The target was a contact-dependent growth inhibition system immunity protein from Sphingomonadaceae.

Target sequence: MRHRPLADVGKISFIAAMVAQKTDFGKTLEQLTGLRAGDPSDAPTELVEGILRSWKKPLNDLSNEEICDLVIQHDGYPFVLDLVFPKLETNPLFDGGHYPGDVLSVLIRADPEIWAERPQYKAALQSLYQRALHGSTDDVWGFRDSLGLPESGVQAN

Starting nanobody, numbered sequentially along the chain: QVQLVESGGGLVQAGGSLRLSCAASGFKIRFFTMAWYRQAPGKEREWVAAISPGGRTTRYADSVKGRFTISRDNAKNTVYLQMNSLKPEDTAVYYCNVGPGLYWEYGLLYWGQGTQVTVSA

Predicted structure:
């Protein structure tokens, strides 16, 4: 319903179209994908247990930690993108629990196939990356290190 | 409805080759690690090979490494297993399914019928 030519609207309308994508956040990943996760009580670790539980919860009920664990573990795509991109648009250095920019760094390094049904998110990555590099005075060392970039203020030219 | 249809099996002499296909429907394989599994008579189903969503990373069980090659065509929603230098020990019904991410233990509860591979001495 909210789809309009991008030429008629600015960045806010593009973001609204991204957020208004047709994912029903009242559904679980099992319902959206047609796949069934294993029993969380059989999980060998707390991380695996948490991932399996996340598949059985409505997307609306996932915590930030659960969403970020899905992203980092390459799970819940493409639907998890609809959950994390509004956070990244607000703050590209959004901290998923490990360091500022951890989620963005994973997405930059991610398998290109994750974008197949959400190409607009791929197109937004370059701007998010530049905003992350030129963000606040906060330490972005973890983000730069995860991408193999030199330390801030040290250039190889 | 999720369906997996394996094909390409058959009877082959030791040292021969077969190419298996797995056509998936009801979900899009491009977002998942996909894997081949096999089950010999009287044994548990075992993992054979896995391939990342974009195909950049592949992994193999030690027993098939160097002989089998997993591949995928996401546009056709299909996974393949090229099996070379077949041995009688490779005799099994072969299945495809969603493979482990980094950690294992996802899986479709829905298995296809598989495709029989029989390797004669």

All structures and effects described here were computed rather than measured, and may not reflect real binding.

The first step was p.Phe31Val in the binder's CDR1, where the phenylalanine lay against the target's Tyr77, Pro78, Ile114 and Glu117. The change probably left the binder holding the target less tightly. The variant could not be placed on the target with confidence, so its contacts were unknown. Valine was presumably too short to fill the space occupied by the ring, and Phe31 was kept.

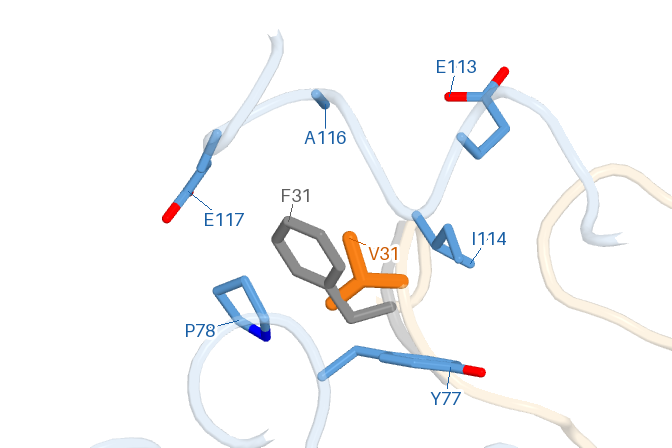
Close-up of p.Phe31Val near Tyr77, Pro78, Ile114 and Glu117, with the old side chain in gray, the new one in orange and target residues in blue. Here and below, any dashes link polar atoms that lie close in one sampled model; the description keeps to bonds found in a majority of the models.

Next came p.Pro100Leu in CDR3, at a proline with no consistent target contact. The predicted effect on the binder's hold was a tighter grip. Leu100 reached the target's Val48, Ile51 and Leu52, while the binder's Leu108 picked up target Trp55 and its Leu109 picked up target Leu35. The likely benefit was burial of a hydrophobic patch on the target's helix, and the change was carried forward.

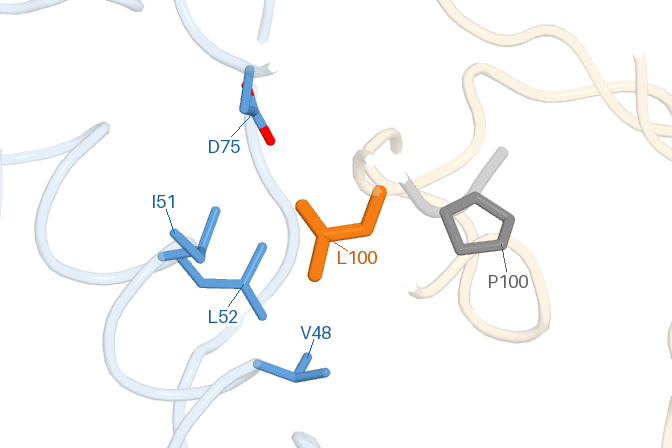
p.Pro100Leu beside target Val48, Ile51 and Leu52, with the old binder laid onto the new pose.

With p.Phe32Gly, CDR1 gave up a ring that rested on the target's Leu35 and Trp55. Carrying this change, the binder was predicted to bind far less well than the best design so far. Gly32 made no lasting contact and the pose shifted. Some new contacts formed, but binder Val2 left target Gly34 and Leu35, and binder Lys28 lost its salt bridge to Glu117. Removing the whole side chain may have both opened a gap and loosened the loop. Phe32 stayed.

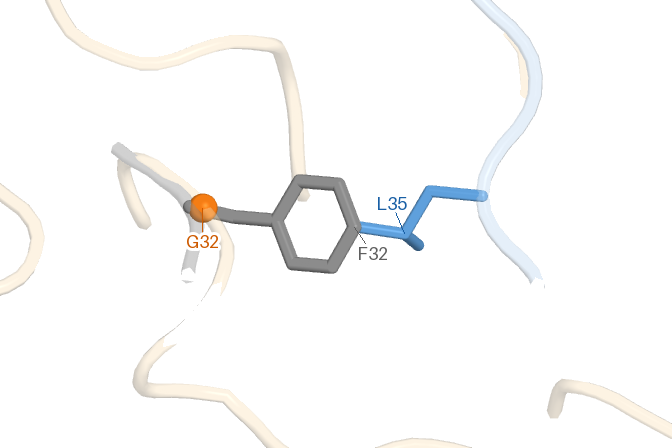
p.Phe32Gly beside target Leu35, with the old binder laid onto the new pose.

In CDR2, p.Arg56Ser replaced an arginine that leaned on the target's Pro112. Once it was made, the modelled interaction remained about as strong as before. Ser56 formed a hydrogen bond to target Asp111, which may have made up for the lost packing. With no clear gain, the change was not adopted.

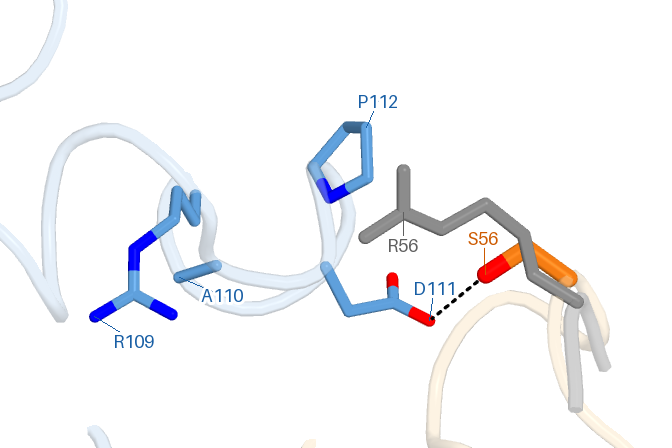
p.Arg56Ser near target Asp111 and Pro112.

The following step, p.Thr33Ser, altered a CDR1 residue that had no regular contact with the target. In the modelled complex, the variant bound more favorably than the best design so far. Ser33 did not engage the target either, and binder Pro53 lost its packing against target Asp111, so the contacts did not explain the gain. The change was carried forward.

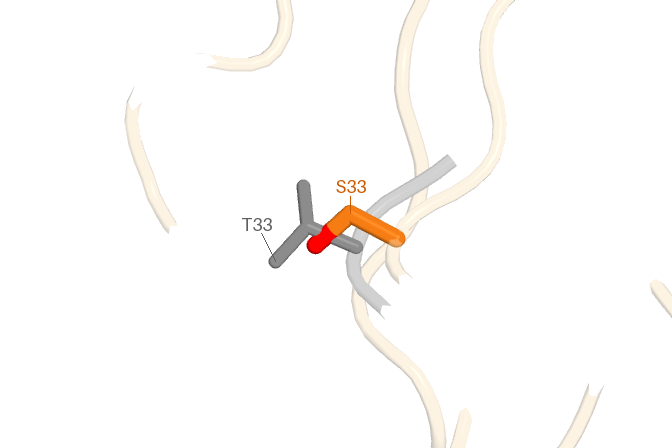
The site of p.Thr33Ser, with no target residue near enough to be drawn.

Then p.Leu100Glu put an acid in place of the CDR3 leucine that sat on the target's Ile51 and Leu52. For this variant, the predicted affinity declined sharply. No reliable pose emerged. Burying a carboxylate against hydrocarbon side chains costs it its water and offers nothing in return, which would fit the earlier gain from leucine here. Leu100 was retained.

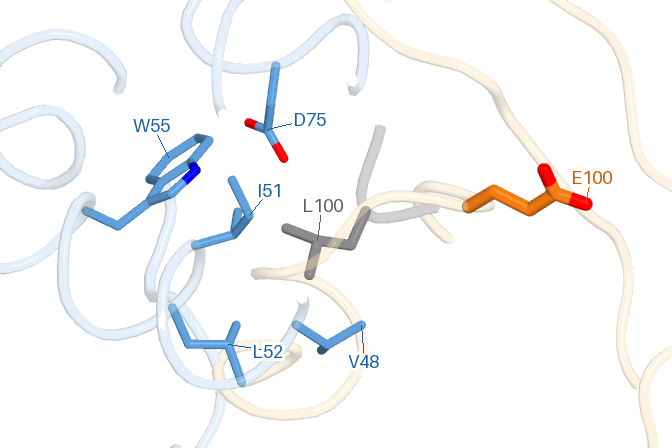
p.Leu100Glu near target Ile51 and Leu52, with the variant laid onto the earlier design's pose.

Further along CDR3, p.Tyr106Arg replaced a tyrosine that touched the target's Leu52. The binder probably held the target about as tightly as before. Arg106 lay against target Asp42 and hydrogen-bonded to its backbone, and binder Ser52 gained a hydrogen bond to target Asp111. The long side chain seemed to trade a hydrophobic contact for a comparable polar one on the neighboring loop. The tyrosine was kept.

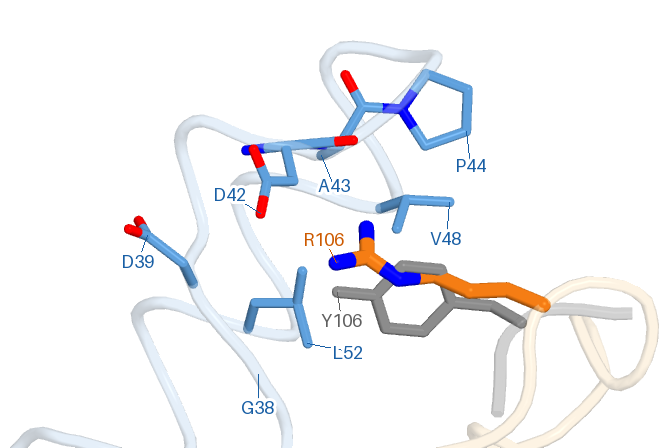
p.Tyr106Arg among target Asp42, Pro44 and Leu52.

Back in CDR1, p.Phe27Val shortened a side chain that rested on the target's Leu35. The computed result was a looser hold. Val27 still reached Leu35, and binder Lys28 gained packing on target Glu117, but binder Tyr110 came away from target Arg36. Valine likely covered Leu35 less fully and gave nearby binder residues less support, so merely keeping the contact was not enough. Phe27 remained.

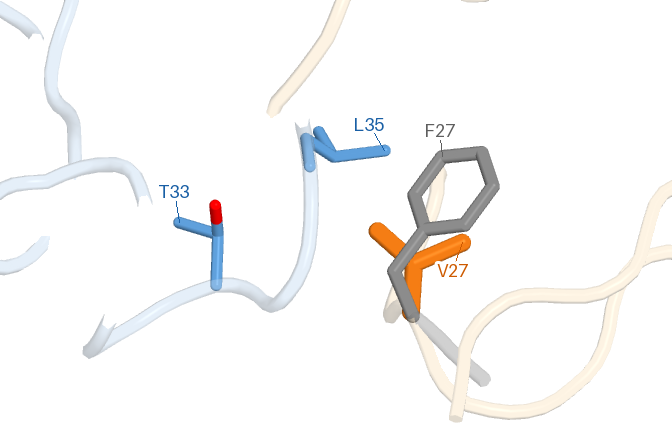
p.Phe27Val near the target's Thr33 and Leu35.

The step p.Tyr106Asn returned to the CDR3 tyrosine that lay on target Leu52. With asparagine there, the binder's predicted binding was impaired relative to the best design so far. Asn106 touched target Pro44 instead, and binder Tyr103 gained packing on target Gln73. Since arginine had been tolerated, reach may have mattered more than aromaticity: asparagine neither covered Leu52 nor engaged Asp42. The change was dropped.

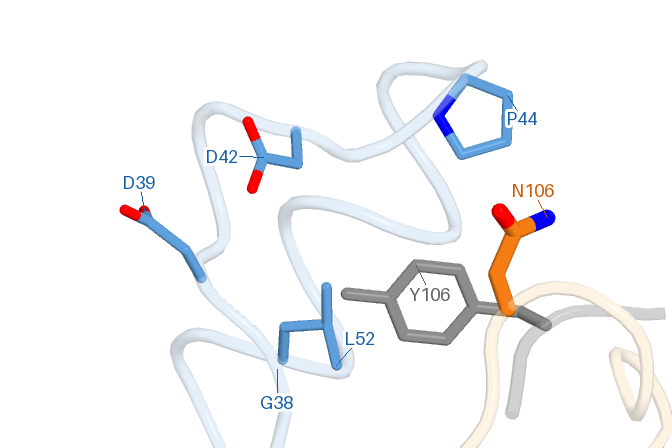
p.Tyr106Asn among target Asp42, Pro44 and Leu52.

At the end of CDR3, p.Tyr110Gly removed a ring that lay against the target's Arg36. With this change made, the modelled interaction was weakened. Gly110 had no persistent contact, and gains elsewhere, with binder Ser52 and Pro53 on target Asp111 and binder Leu100 on target Val48, did not compensate. Aromatic rings pair well with arginine, and glycine may also have made the base of the loop floppier. Tyr110 stayed.

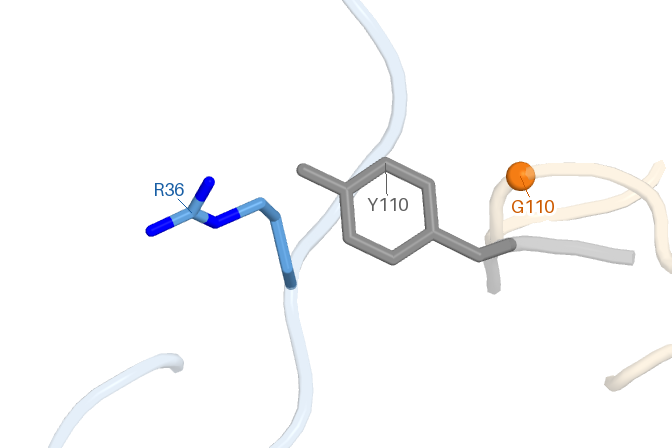
p.Tyr110Gly beside target Arg36.

In CDR2, p.Pro53Tyr replaced a proline that only grazed the target's Asp111 and Glu113. In the computed complex, this variant bound about as favorably as the best design so far. Tyr53 packed against target His74, Asp111, Glu113 and Ile114, with hydrogen bonds to His74 and the Asp111 backbone, and binder Leu100 reached target Asp75. However, binder Gly54 lost its backbone hydrogen bond to Asp111, and binder Tyr106 left target Leu52. Gains and losses apparently cancelled, and Pro53 was kept.

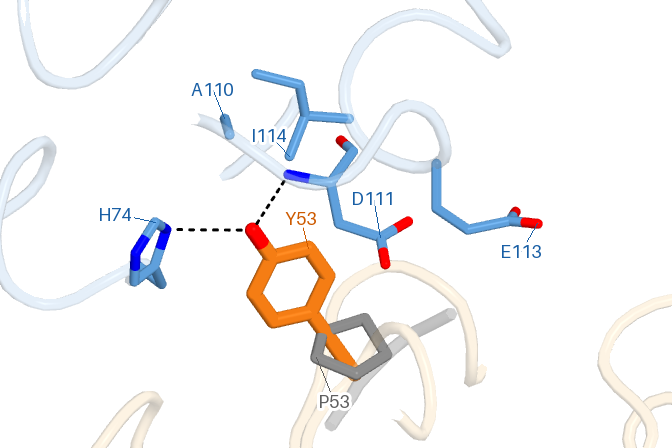
p.Pro53Tyr among target His74, Asp111, Glu113 and Ile114.

Next, p.Gly101His added a side chain where CDR3 just brushed the target's Gln73, His74 and Asp75. The expected affinity of this variant declined. His101 met target His74 and binder Lys28 packed on target Glu117, but binder Leu102 lost its backbone-to-backbone hydrogen bond with Gln73. Binder Leu100 also left target Leu52, and binder Phe31 left target Ala116. The ring likely kept the loop from lying close to the target, and it was not adopted.

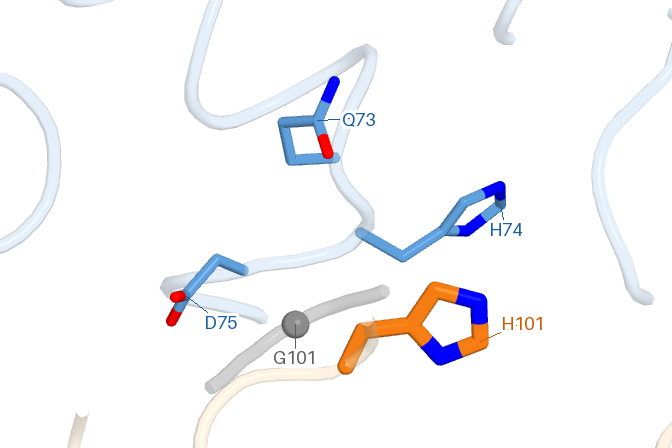
p.Gly101His facing target Gln73, His74 and Asp75.

The change p.Gly99Gln lengthened a CDR3 residue that had no stable target contact. It probably left the binder attached far less tightly. Gln99 found no partner on the target, while binder Val2, Phe31 and Leu108 lost their contacts with target Gly34, Ile114 and Trp55, respectively. Such scattered losses suggested that a long polar side chain did not fit here and disturbed the surrounding loops. The glycine stayed.

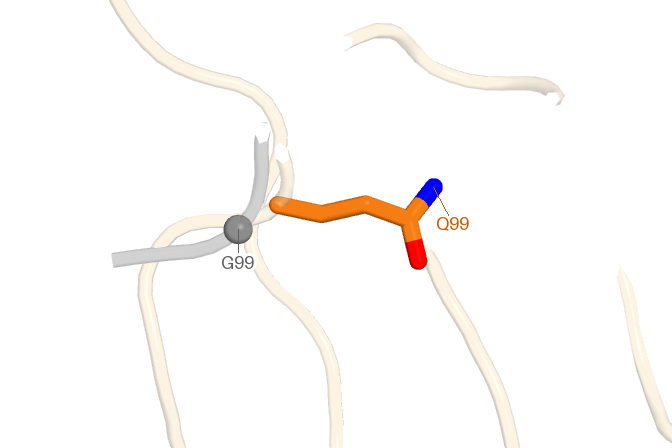
The site of p.Gly99Gln, with no target residue within drawing range.

With p.Gly101Phe, a hydrophobic ring replaced the CDR3 glycine that skimmed target Gln73, His74 and Asp75. The predicted effect was a looser grip on the target. Phe101 lay on Gln73, but binder Leu102 lost both its backbone hydrogen bond to Gln73 and its packing on His74, and binder Tyr106 left target Leu52. Histidine had broken the same hydrogen bond, which pointed to bulk as the shared problem. Gly101 was kept.

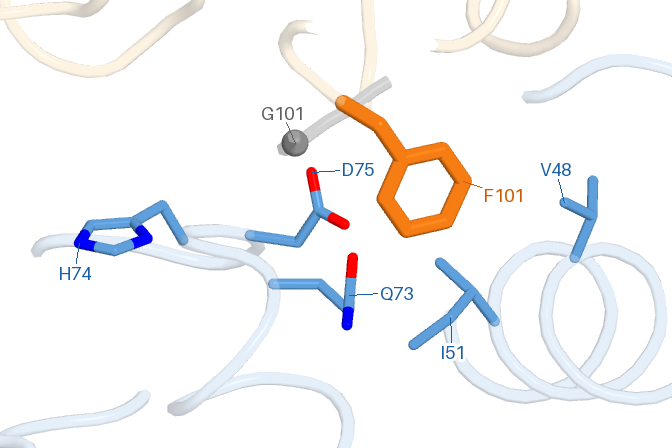
p.Gly101Phe near target Gln73, His74 and Asp75.

One step combined p.Phe32His in CDR1 with p.Leu109Asp in CDR3. The phenylalanine had touched the target's Leu35 and Trp55, and the leucine had touched Leu35. Carrying both changes, the binder was predicted to bind better than the best design so far. His32 kept Leu35 but not Trp55. Asp109 lay against target Arg36 and Gly38, with backbone hydrogen bonding to Arg36, and binder Leu100 regained target Val48. Histidine preserved a ring where glycine had left a gap, and an acid may suit the neighborhood of an arginine, although no salt bridge appeared. Neither change was tried alone, so neither could be given the credit. Both were carried forward.

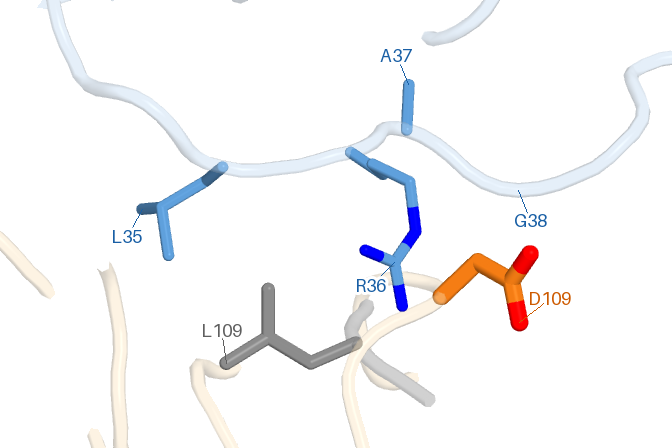
p.Leu109Asp beside target Leu35, Arg36 and Gly38.

Then p.Gly99Ala added a methyl group to the CDR3 glycine that had no settled contact with the target. Once it was made, the modelled interaction was strengthened. Ala99 did not engage the target, so the contacts offered no explanation. A methyl group may have steadied the loop while fitting a space too small for glutamine. This change was kept.

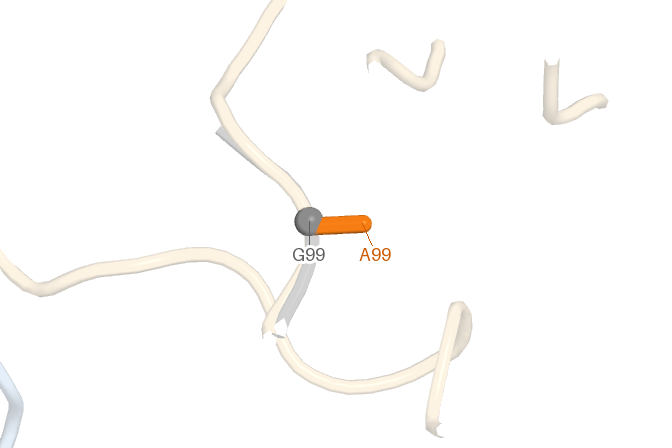
The site of p.Gly99Ala, with no target residue close enough to be shown.

The best design overall carried p.Phe32His, p.Thr33Ser, p.Gly99Ala, p.Pro100Leu and p.Leu109Asp. It was predicted to bind far better than the starting nanobody, and its interface was modelled with confidence.

Final sequence: QVQLVESGGGLVQAGGSLRLSCAASGFKIRFHSMAWYRQAPGKEREWVAAISPGGRTTRYADSVKGRFTISRDNAKNTVYLQMNSLKPEDTAVYYCNVALGLYWEYGLDYWGQGTQVTVSA

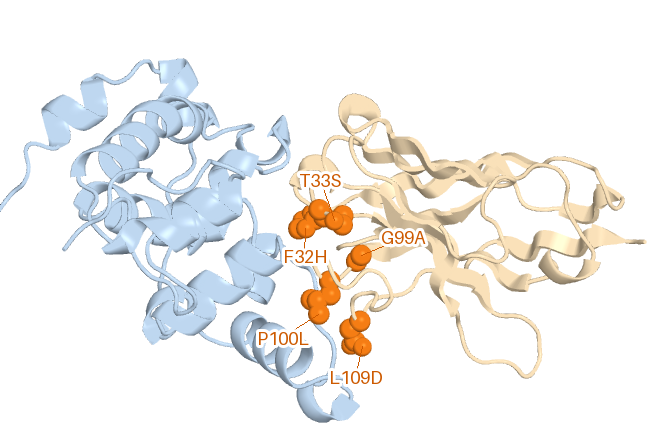
The whole final complex, with the target in pale blue, the binder in pale orange and the side chains that differ from the start as orange spheres.

For this target, the predictions favored covering its hydrophobic surfaces with sizeable side chains. That meant binder Leu100 on target Ile51 and Leu52, binder Phe31 among target Tyr77, Pro78 and Ile114, and binder Phe27 with a ring at position 32 around target Leu35. Binder Leu108 also covered target Leu35 and Trp55. Position 106 appeared to need a long side chain, and position 110 did better with tyrosine than with glycine.

Polar contacts accompanied this packing. The binder's Lys28 and Arg30 formed salt bridges to target Glu117 and Glu113, and its Ser52 and Gly54 hydrogen-bonded to target Asp111. The backbones of binder Gly101, Leu102 and Asp109 bonded to target Asp75, Gln73 and Arg36, respectively, with Asp109 tested only alongside His32. Small residues were preferred at binder positions 33 (serine), 99 (alanine) and 101 (glycine), while the substitutions tried at 53 and 56 made little difference.

The predictions argued against an acid at binder position 100, bulk at 99 or 101, and trimming the aromatic side chains at 27, 31, 32, 106 or 110 to small ones. A new contact was worth little when it displaced existing packing or backbone hydrogen bonds.